The binder, an antibody Fv, covers a patch of strands on its target, along with a helical stretch and loop residues at the margins. Aromatic side chains are scattered across this surface among acidic and basic ones. The target is an acylphosphatase-like domain-containing protein from Entelegynae, and the sequence may represent just one domain of it.

Target sequence: MRGREIIVWRTPRRSWETMESRALPVLVQVDFEVFGDLQGVSFVQHAKTLADRIGVRGWIKLTFYGTAIGQIQGEKEKVDEMALWLRHTGCPRSRIHYVDFQNWRVTDGFEYRKFSARV

Starting Fv: VH: QVQLQESGPGLVKPSETLSVTCTVSGGSVTDKVVSWGWIRQPPGKGLEWIGSIAYYGITKYNPSLKSRVTISVDTSKNQFSLKLSSVTAADTAVYYCARESRADDDDEYKDKLLGITHWGQGTLVTVSS VL: DIQMTQSPSTLSASVGDSVTITCRASQSVFSGLAWYQQKPGKAPKLLIYKASSLQSGVPSRFSGSGSGTEFTLTISSLQPDDFATYYCQQYFYRPWTFGQGTKLEIK

Here is the predicted structure of the unmutated complex.
Amino acid sequence: MRGREIIVWRTPRRSWETMESRALPVLVQVDFEVFGDLQGVSFVQHAKTLADRIGVRGWIKLTFYGTAIGQIQGEKEKVDEMALWLRHTGCPRSRIHYVDFQNWRVTDGFEYRKFSARV
Amino acid sequence: QVQLQESGPGLVKPSETLSVTCTVSGGSVTDKVVSWGWIRQPPGKGLEWIGSIAYYGITKYNPSLKSRVTISVDTSKNQFSLKLSSVTAADTAVYYCARESRADDDDEYKDKLLGITHWGQGTLVTVSS
Amino acid sequence: DIQMTQSPSTLSASVGDSVTITCRASQSVFSGLAWYQQKPGKAPKLLIYKASSLQSGVPSRFSGSGSGTEFTLTISSLQPDDFATYYCQQYFYRPWTFGQGTKLEIK
């Protein structure tokens, strides 16, 4: 995705102001820390697969404590879907004890180009 | 079964550090499925979450108090403690220790958050000259 | 921070009445909402968690409902022991925040 690809961001065919005048997507961002048994189950890769599929951007990594930290951003409904996955679903064989979500906010745009699994 | 008991001085002078300790019985402060929190209530007023500490000493603080708050654990005594620095009269409150968040009884880990399941009795700390 | 707004602030009722207290969140907290009962001089006691789940040992006349931003606590057939202050609390986003409380008084 970040290779030699020419980024042809077509200029917006529409701005937020010229889309359907009464239905603007709300962009949000939230930080998270997942507590649980997350080692050896490809939790980070499952999170990336979901985020890529639904269009959520941000990042995730495992800490030396065995928690998973990161940030998710995107359309409110998609961020909500990802947040519920982190809290209630997780990946197969993971055990999620609880999740802290912090710094939830509405944003004017994207900070990240994609969802990255960090080391 | 799990019981929490606050202890500490009931009177603190302005600009000094407020300190309260919570003793846990019937459970362990190192339990990975809970966090241990502090809540305060000024007399006749509502409740404010101060912060929490989880396993390995991972802390989360209310941003409104973050610069003044330290929460710590003493595993040998099965206790956790609150320190609040540079206090003023606005910090006069009943201080509660709390057991927050635990895994649901469901072994599938689907419903992880239970709120504050156990509260200490609370201890009044007055900030006065 | 998520603002939690309870209504009413004070509610007068008689033994045997049914009452409803509402709690509104400034944004969705999904089902991450709890209800507490507090009597003067005592610590709060958990009644309802996950918006609608009854805590062990709490009488079945207490019930909770709602999700997202709108939540209710219903107490049917009020008993003398039920006259207290009630708080909602969201615990989906840190900092955890409480409603301002609803004092339920004997009429």

All structures and changes in binding here are predictions, not measurements. Binder residues carry H: for the heavy chain or L: for the light chain, and target residues have no prefix. Numbering runs sequentially along each chain. Each step makes substitutions in the template, the best design so far, and is compared with it.

### Step 1: H:S35L + H:L113I

H:S35L + H:L113I is predicted to weaken binding greatly. In the template, H:Ser35 of CDR-H1 grazes Tyr98, while H:Leu113 of CDR-H3 rests against Arg87 and Tyr98. Leucine adds bulk at the first site, and isoleucine moves a branch closer to the backbone at the second. Both changes border Tyr98 and may spoil the fit there, but the variant cannot be placed reliably on the target, and neither can be blamed alone. The starting design remains the template.

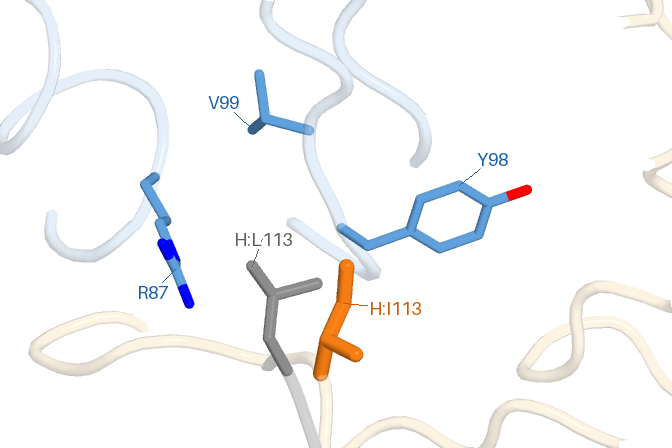
H:L113I is overlaid on the template's pose near Arg87, Tyr98 and Val99, with the old side chain gray, the new one orange and target residues blue. Here and below, any dashes link polar atoms that lie close in one sampled model; the text counts only contacts that most of the models share.

### Step 2: H:S35G + L:G32R

With H:S35G + L:G32R, the modelled interaction gets much weaker. Glycine removes the small side chain that brushes Tyr98. In CDR-L1, L:Gly32 has no consistent target contact, and arginine introduces a long, positive side chain in the vicinity of Arg87. Crowding or charge repulsion is plausible, although there is no dependable bound structure to confirm either. Neither substitution is kept.

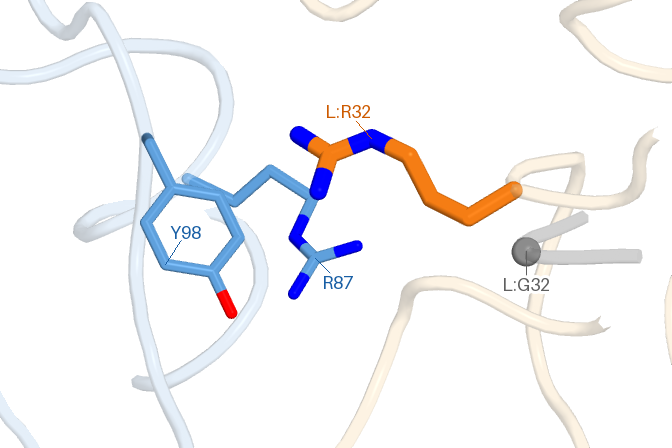
L:G32R is shown with target residues Arg87 and Tyr98.

### Step 3: H:Y55K + H:I58P

Predicted binding is far weaker after H:Y55K + H:I58P. Both original CDR-H2 residues lie against Phe35, and H:Ile58 also meets Tyr65, forming a hydrophobic cluster. Lysine replaces an aromatic ring with a flexible, charged chain, while proline restricts the backbone and removes its amide hydrogen. Either could disturb the cover over Phe35. The template stays as it is.

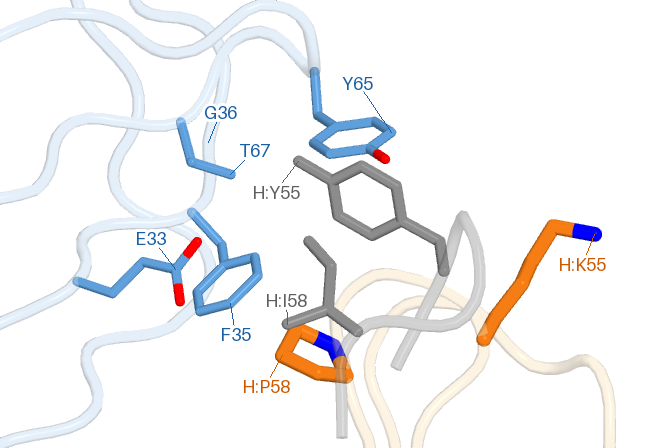
H:Y55K and H:I58P appear with Glu33, Phe35, Tyr65 and Thr67 of the target.

### Step 4: H:K112E + L:Q27Y

H:K112E + L:Q27Y is predicted to be severely damaging. The template sets H:Lys112 against Ile96 and His97, and L:Gln27 against Trp104. Glutamate shortens the CDR-H3 side chain and reverses its charge, while tyrosine puts a rigid ring where a flexible amide meets the tryptophan. These are separate parts of the interface, and with no trustworthy pose the loss cannot be traced to one of them. Both are dropped.

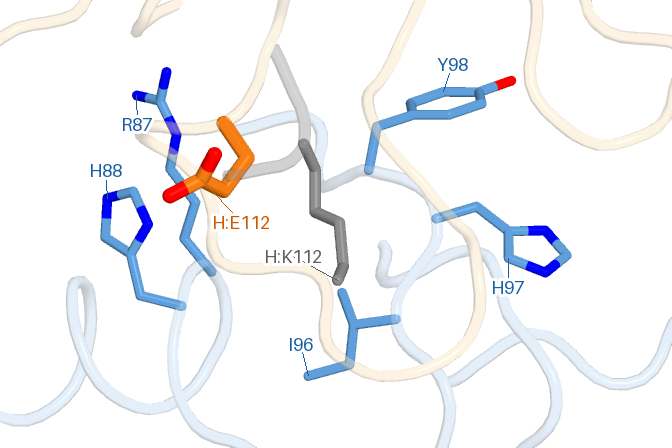
H:K112E is superimposed on the template's pose beside Arg87, His88, Ile96 and His97.

### Step 5: H:I58F + H:L113M

H:I58F + H:L113M is predicted to weaken binding sharply. H:Ile58 normally contacts Phe35 and Tyr65, and H:Leu113 contacts Arg87 and Tyr98. Both replacements are still hydrophobic, but phenylalanine is larger and flat, and methionine is unbranched and more flexible. This suggests that shape matters at one or both sites, beyond simply being nonpolar. The template is unchanged.

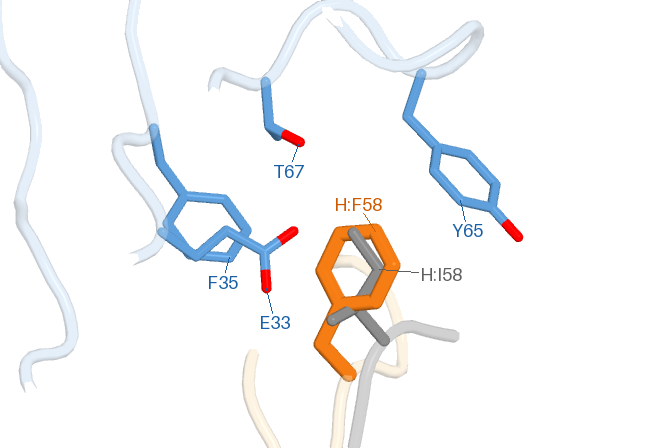
H:I58F is drawn with target residues Glu33, Phe35, Tyr65 and Thr67.

### Step 6: H:D111T + L:S28H

The modelled interaction becomes far weaker with H:D111T + L:S28H. Beforehand, H:Asp111 only skims His88, and L:Ser28 only skims Lys76. Threonine removes a negative charge from CDR-H3, and histidine adds bulk to CDR-L1. Such marginal contacts do not explain so large a loss, and the pair is set aside.

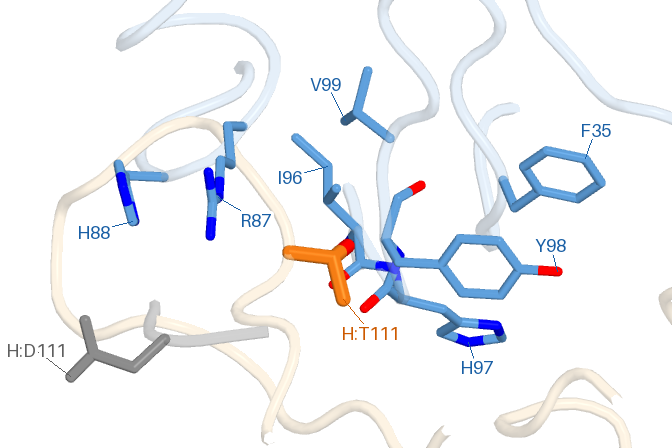
H:D111T is laid over the template's pose, with Arg87, His88, Ile96 and His97 among the target residues shown.

### Step 7: H:Y55G + H:Y109F

H:Y55G + H:Y109F leaves predicted binding much weaker. Glycine strips away the ring that H:Tyr55 holds against Phe35 and loosens the backbone. H:Tyr109, in faint contact with His88, loses only its hydroxyl. Lost packing at Phe35 seems the likelier cause, though the paired changes leave that unproven. Neither goes forward.

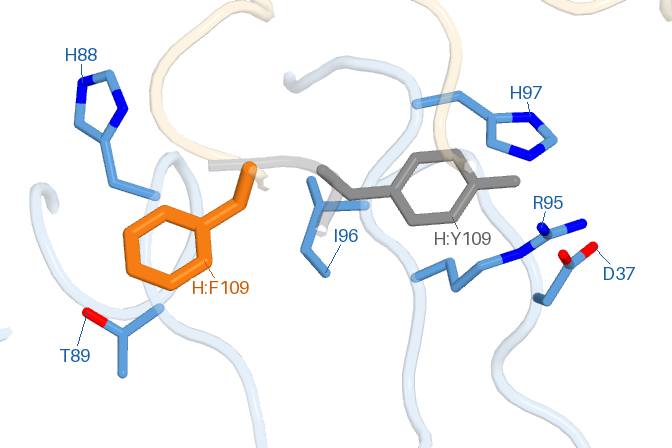
H:Y109F is shown among His88, Thr89, Arg95 and His97 of the target.

### Step 8: L:G32R + L:Y93F

L:G32R + L:Y93F is predicted to be highly damaging. L:Tyr93 of CDR-L3 nestles among Val30, Phe101 and Trp104, a nonpolar group that suits an aromatic ring. Phenylalanine keeps the ring but gives up the hydroxyl. Since L:G32R also appears in step 2, suspicion falls on the arginine, though a role for the hydroxyl cannot be excluded. The starting design is still the template.

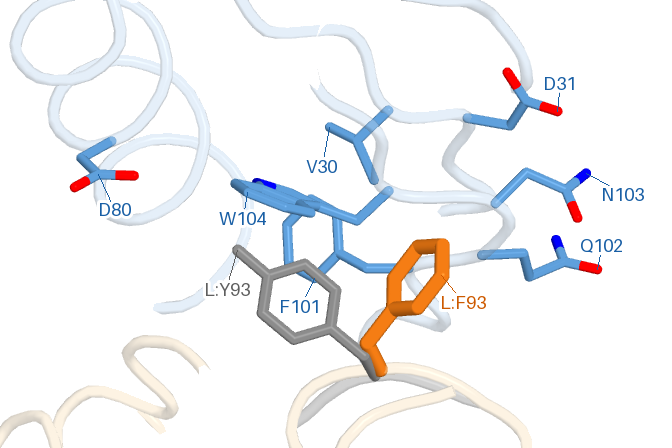
L:Y93F is overlaid on the template's pose near Val30, Asp80, Phe101 and Trp104.

### Step 9: H:S35L + L:G32S

H:S35L + L:G32S is predicted to strengthen binding. H:Leu35 now sits against Tyr98, which serine hardly reached, giving the ring a hydrophobic partner. L:Ser32 makes a light contact with Arg87. Elsewhere, L:Tyr91 gains a backbone hydrogen bond to Arg87 and L:Phe92 gains contact with Ala83, while H:Leu113 loses its packing against Arg87.

H:S35L is also part of step 1, so that loss probably reflects H:L113I or the particular combination. The present gain could come from either substitution or both. This variant becomes the template.

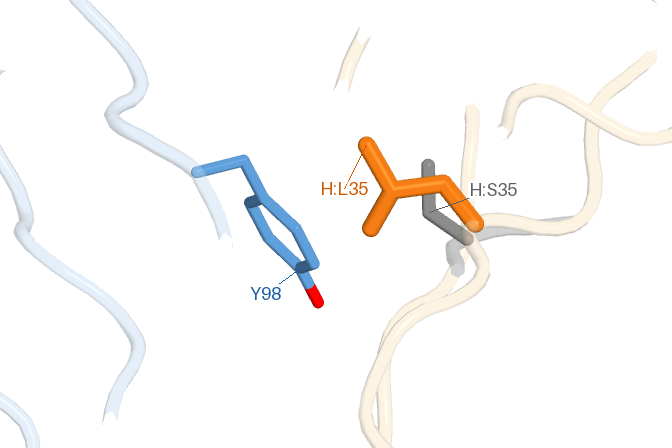
H:S35L is shown beside the target's Tyr98.

### Step 10: H:Y56F + L:S32G

Predicted binding is weaker with H:Y56F + L:S32G. H:Phe56 leans on Tyr65 just as the tyrosine does. Returning to L:Gly32 removes the light touch on Arg87, and the contact between L:Phe92 and Ala83 also disappears. The lost contacts are on the light chain, which hints that L:Ser32 is useful, although the missing H:Tyr56 hydroxyl could contribute. The step 9 template is retained.

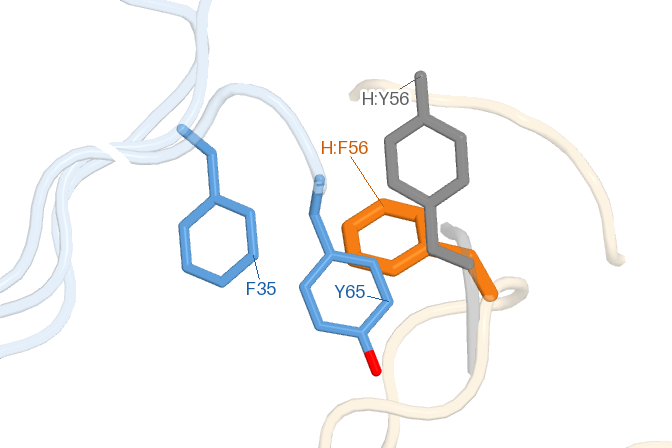
H:Y56F appears with target residues Phe35 and Tyr65.

### Step 11: H:D111V + L:R94Y

H:D111V + L:R94Y is predicted to weaken binding drastically. In the current template, H:Asp111 lies against Arg87 and His88 and forms a salt bridge with Arg87. L:Arg94 forms a salt bridge with Asp100, touches Gln102 and shares a backbone hydrogen bond with Phe101. Neither valine nor tyrosine can supply the complementary charge, so losing these ion pairs is a reasonable explanation. Both substitutions are discarded.

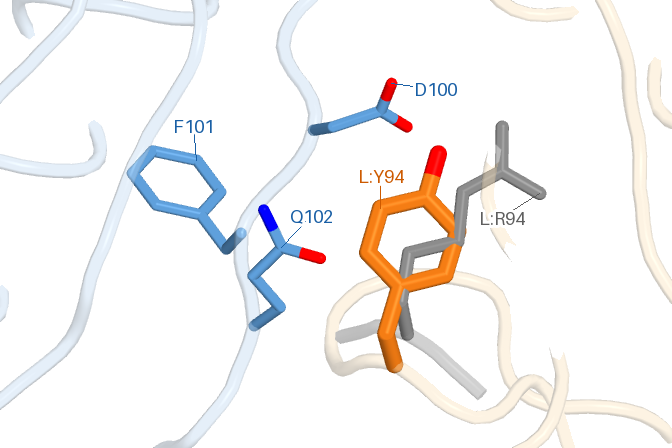
L:R94Y is superimposed on the template's pose alongside Asp100, Phe101 and Gln102.

### Step 12: H:D111E + L:F30W

After H:D111E + L:F30W, the modelled interaction is far weaker. Glutamate preserves the charge that H:Asp111 offers Arg87 but carries it one methylene farther out. Tryptophan enlarges the ring that L:Phe30 lays on Asp80 and Leu84 of the helix. One or both sites may have little room for a larger residue, though no reliable pose is available to check this. The template stands.

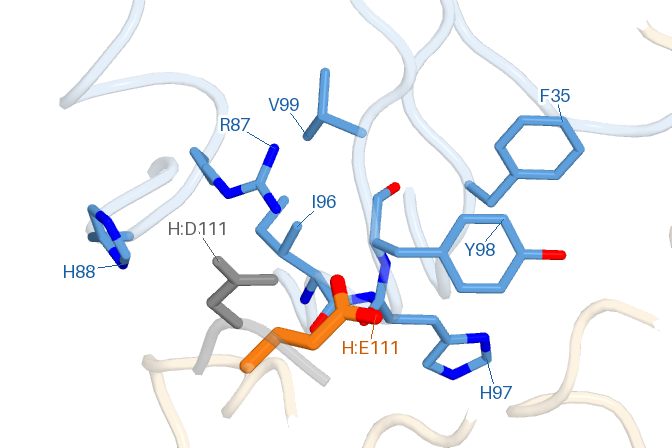
H:D111E is laid over the template's pose, with Phe35, Arg87, His88 and Tyr98 among the residues drawn.

### Step 13: H:V34P + H:D111E

H:V34P + H:D111E is predicted to be very damaging. H:Val34 has only a glancing contact with Tyr98, but proline could distort the backbone between H:Val33, which meets His97, and H:Leu35. H:D111E has now accompanied a large loss with two different partners. That fits a need for aspartate's shorter reach at Arg87 without establishing it. Neither change is adopted.

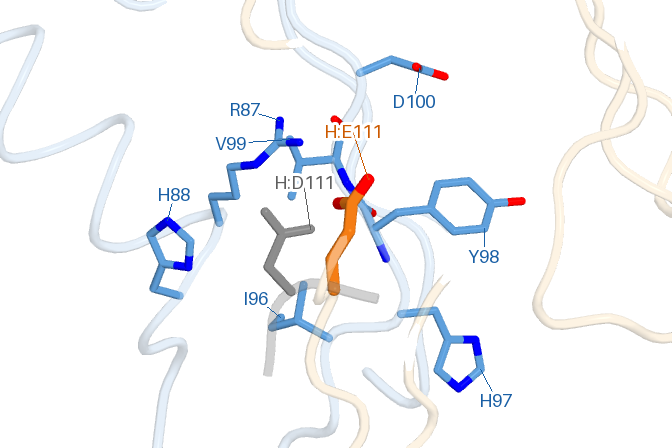
H:D111E is overlaid on the template's pose with Arg87, His88 and the stretch from Ile96 to Asp100.

### Step 14: H:K112R + L:Q27Y

Predicted binding is much weaker with H:K112R + L:Q27Y. H:Lys112 has no persistent target contact in this template, and arginine keeps its charge. L:Gln27 still rests on Trp104. Because L:Q27Y is shared with step 4, a poor fit of tyrosine there is the simplest reading, but both steps also replace H:Lys112, which may matter to the loop. The template does not change.

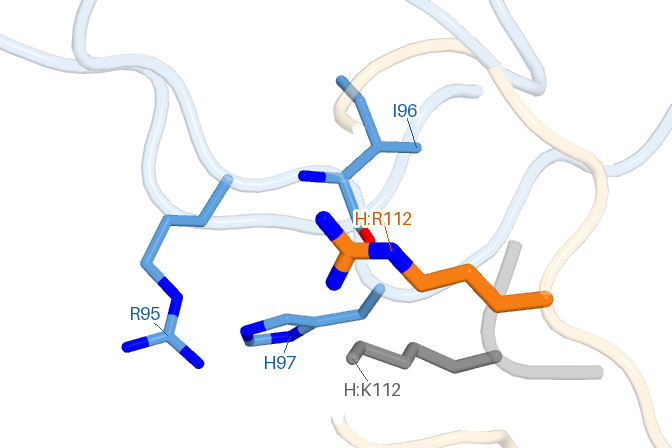
H:K112R is shown with Arg95, Ile96 and His97 of the target.

### Step 15: H:Y56A + H:G115A

The modelled interaction gets stronger with H:Y56A + H:G115A. H:Ala56 still contacts Tyr65, so that contact does not need a ring. H:Ala115, like the glycine before it, has no regular contact with the target. Nearby, however, H:Lys112 gains a backbone-to-backbone hydrogen bond with Arg87 and settles against Arg87 and Ile96. In exchange, H:Asp111 loses its packing with His88, L:Arg94 its packing with Asp100, and L:Tyr91 its hydrogen bond to Arg87.

Alanine allows fewer backbone conformations than glycine and may steady CDR-H3, but its effect cannot be separated from that of trimming H:Tyr56. Both substitutions enter the template.

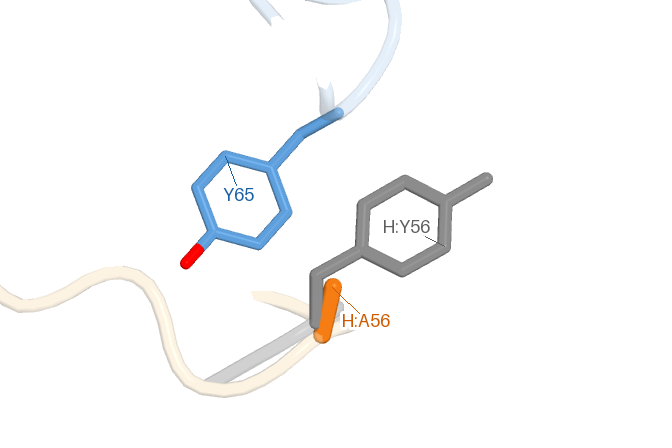
H:Y56A is drawn next to the target's Tyr65.

### The resulting design

The best design overall is that of step 15, carrying H:S35L + H:Y56A + H:G115A + L:G32S. Its predicted binding is far stronger than that of the starting Fv, and its interface is modelled with moderate confidence.

Final Fv: VH: QVQLQESGPGLVKPSETLSVTCTVSGGSVTDKVVLWGWIRQPPGKGLEWIGSIAYAGITKYNPSLKSRVTISVDTSKNQFSLKLSSVTAADTAVYYCARESRADDDDEYKDKLLAITHWGQGTLVTVSS VL: DIQMTQSPSTLSASVGDSVTITCRASQSVFSSLAWYQQKPGKAPKLLIYKASSLQSGVPSRFSGSGSGTEFTLTISSLQPDDFATYYCQQYFYRPWTFGQGTKLEIK

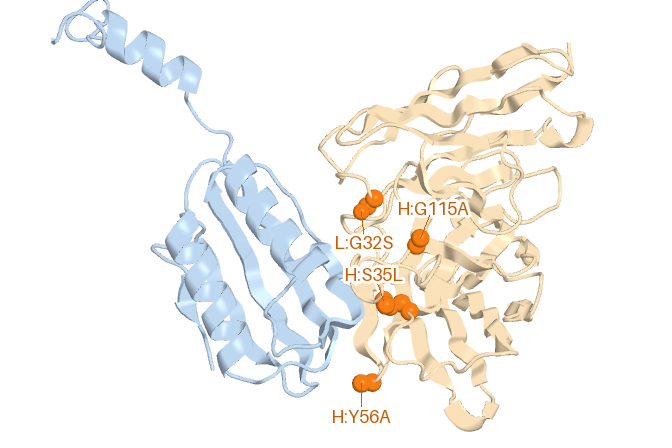
The whole final complex shows the target in pale blue and the binder in pale orange, with side chains that differ from the start as orange spheres.

### What this target wants from a binder

The predictions favor well-fitted hydrophobic cover for the target's aromatic residues. In the final model, H:Ala54, H:Tyr55 and H:Ile58 surround Phe35, while H:Ala56 and H:Ile58 meet Tyr65. H:Leu35 and H:Leu114 cover Tyr98. The light chain contributes rings, with L:Phe30 and L:Phe92 on the helix and L:Tyr93 among Val30, Phe101 and Trp104.

They also favor complementary charges: H:Lys60 with Glu33, L:Arg94 with Asp100, and H:Asp111 with Arg87. Arg87 is a hub, forming further hydrogen bonds with the small, polar L:Ser32 and with the backbone of H:Lys112, which also bonds to the backbone of Val99. Alanine at H:115 accompanies this arrangement.

The predictions argue against neutralizing the salt bridges, stripping the cover from Phe35, introducing proline at H:34 or H:58, and placing arginine at L:32 or tyrosine at L:27. Even conservative replacements of H:Asp111 and H:Leu113 appear only in variants with much weaker predicted binding. Every substitution is tested in a pair, so these preferences for single positions remain inferences.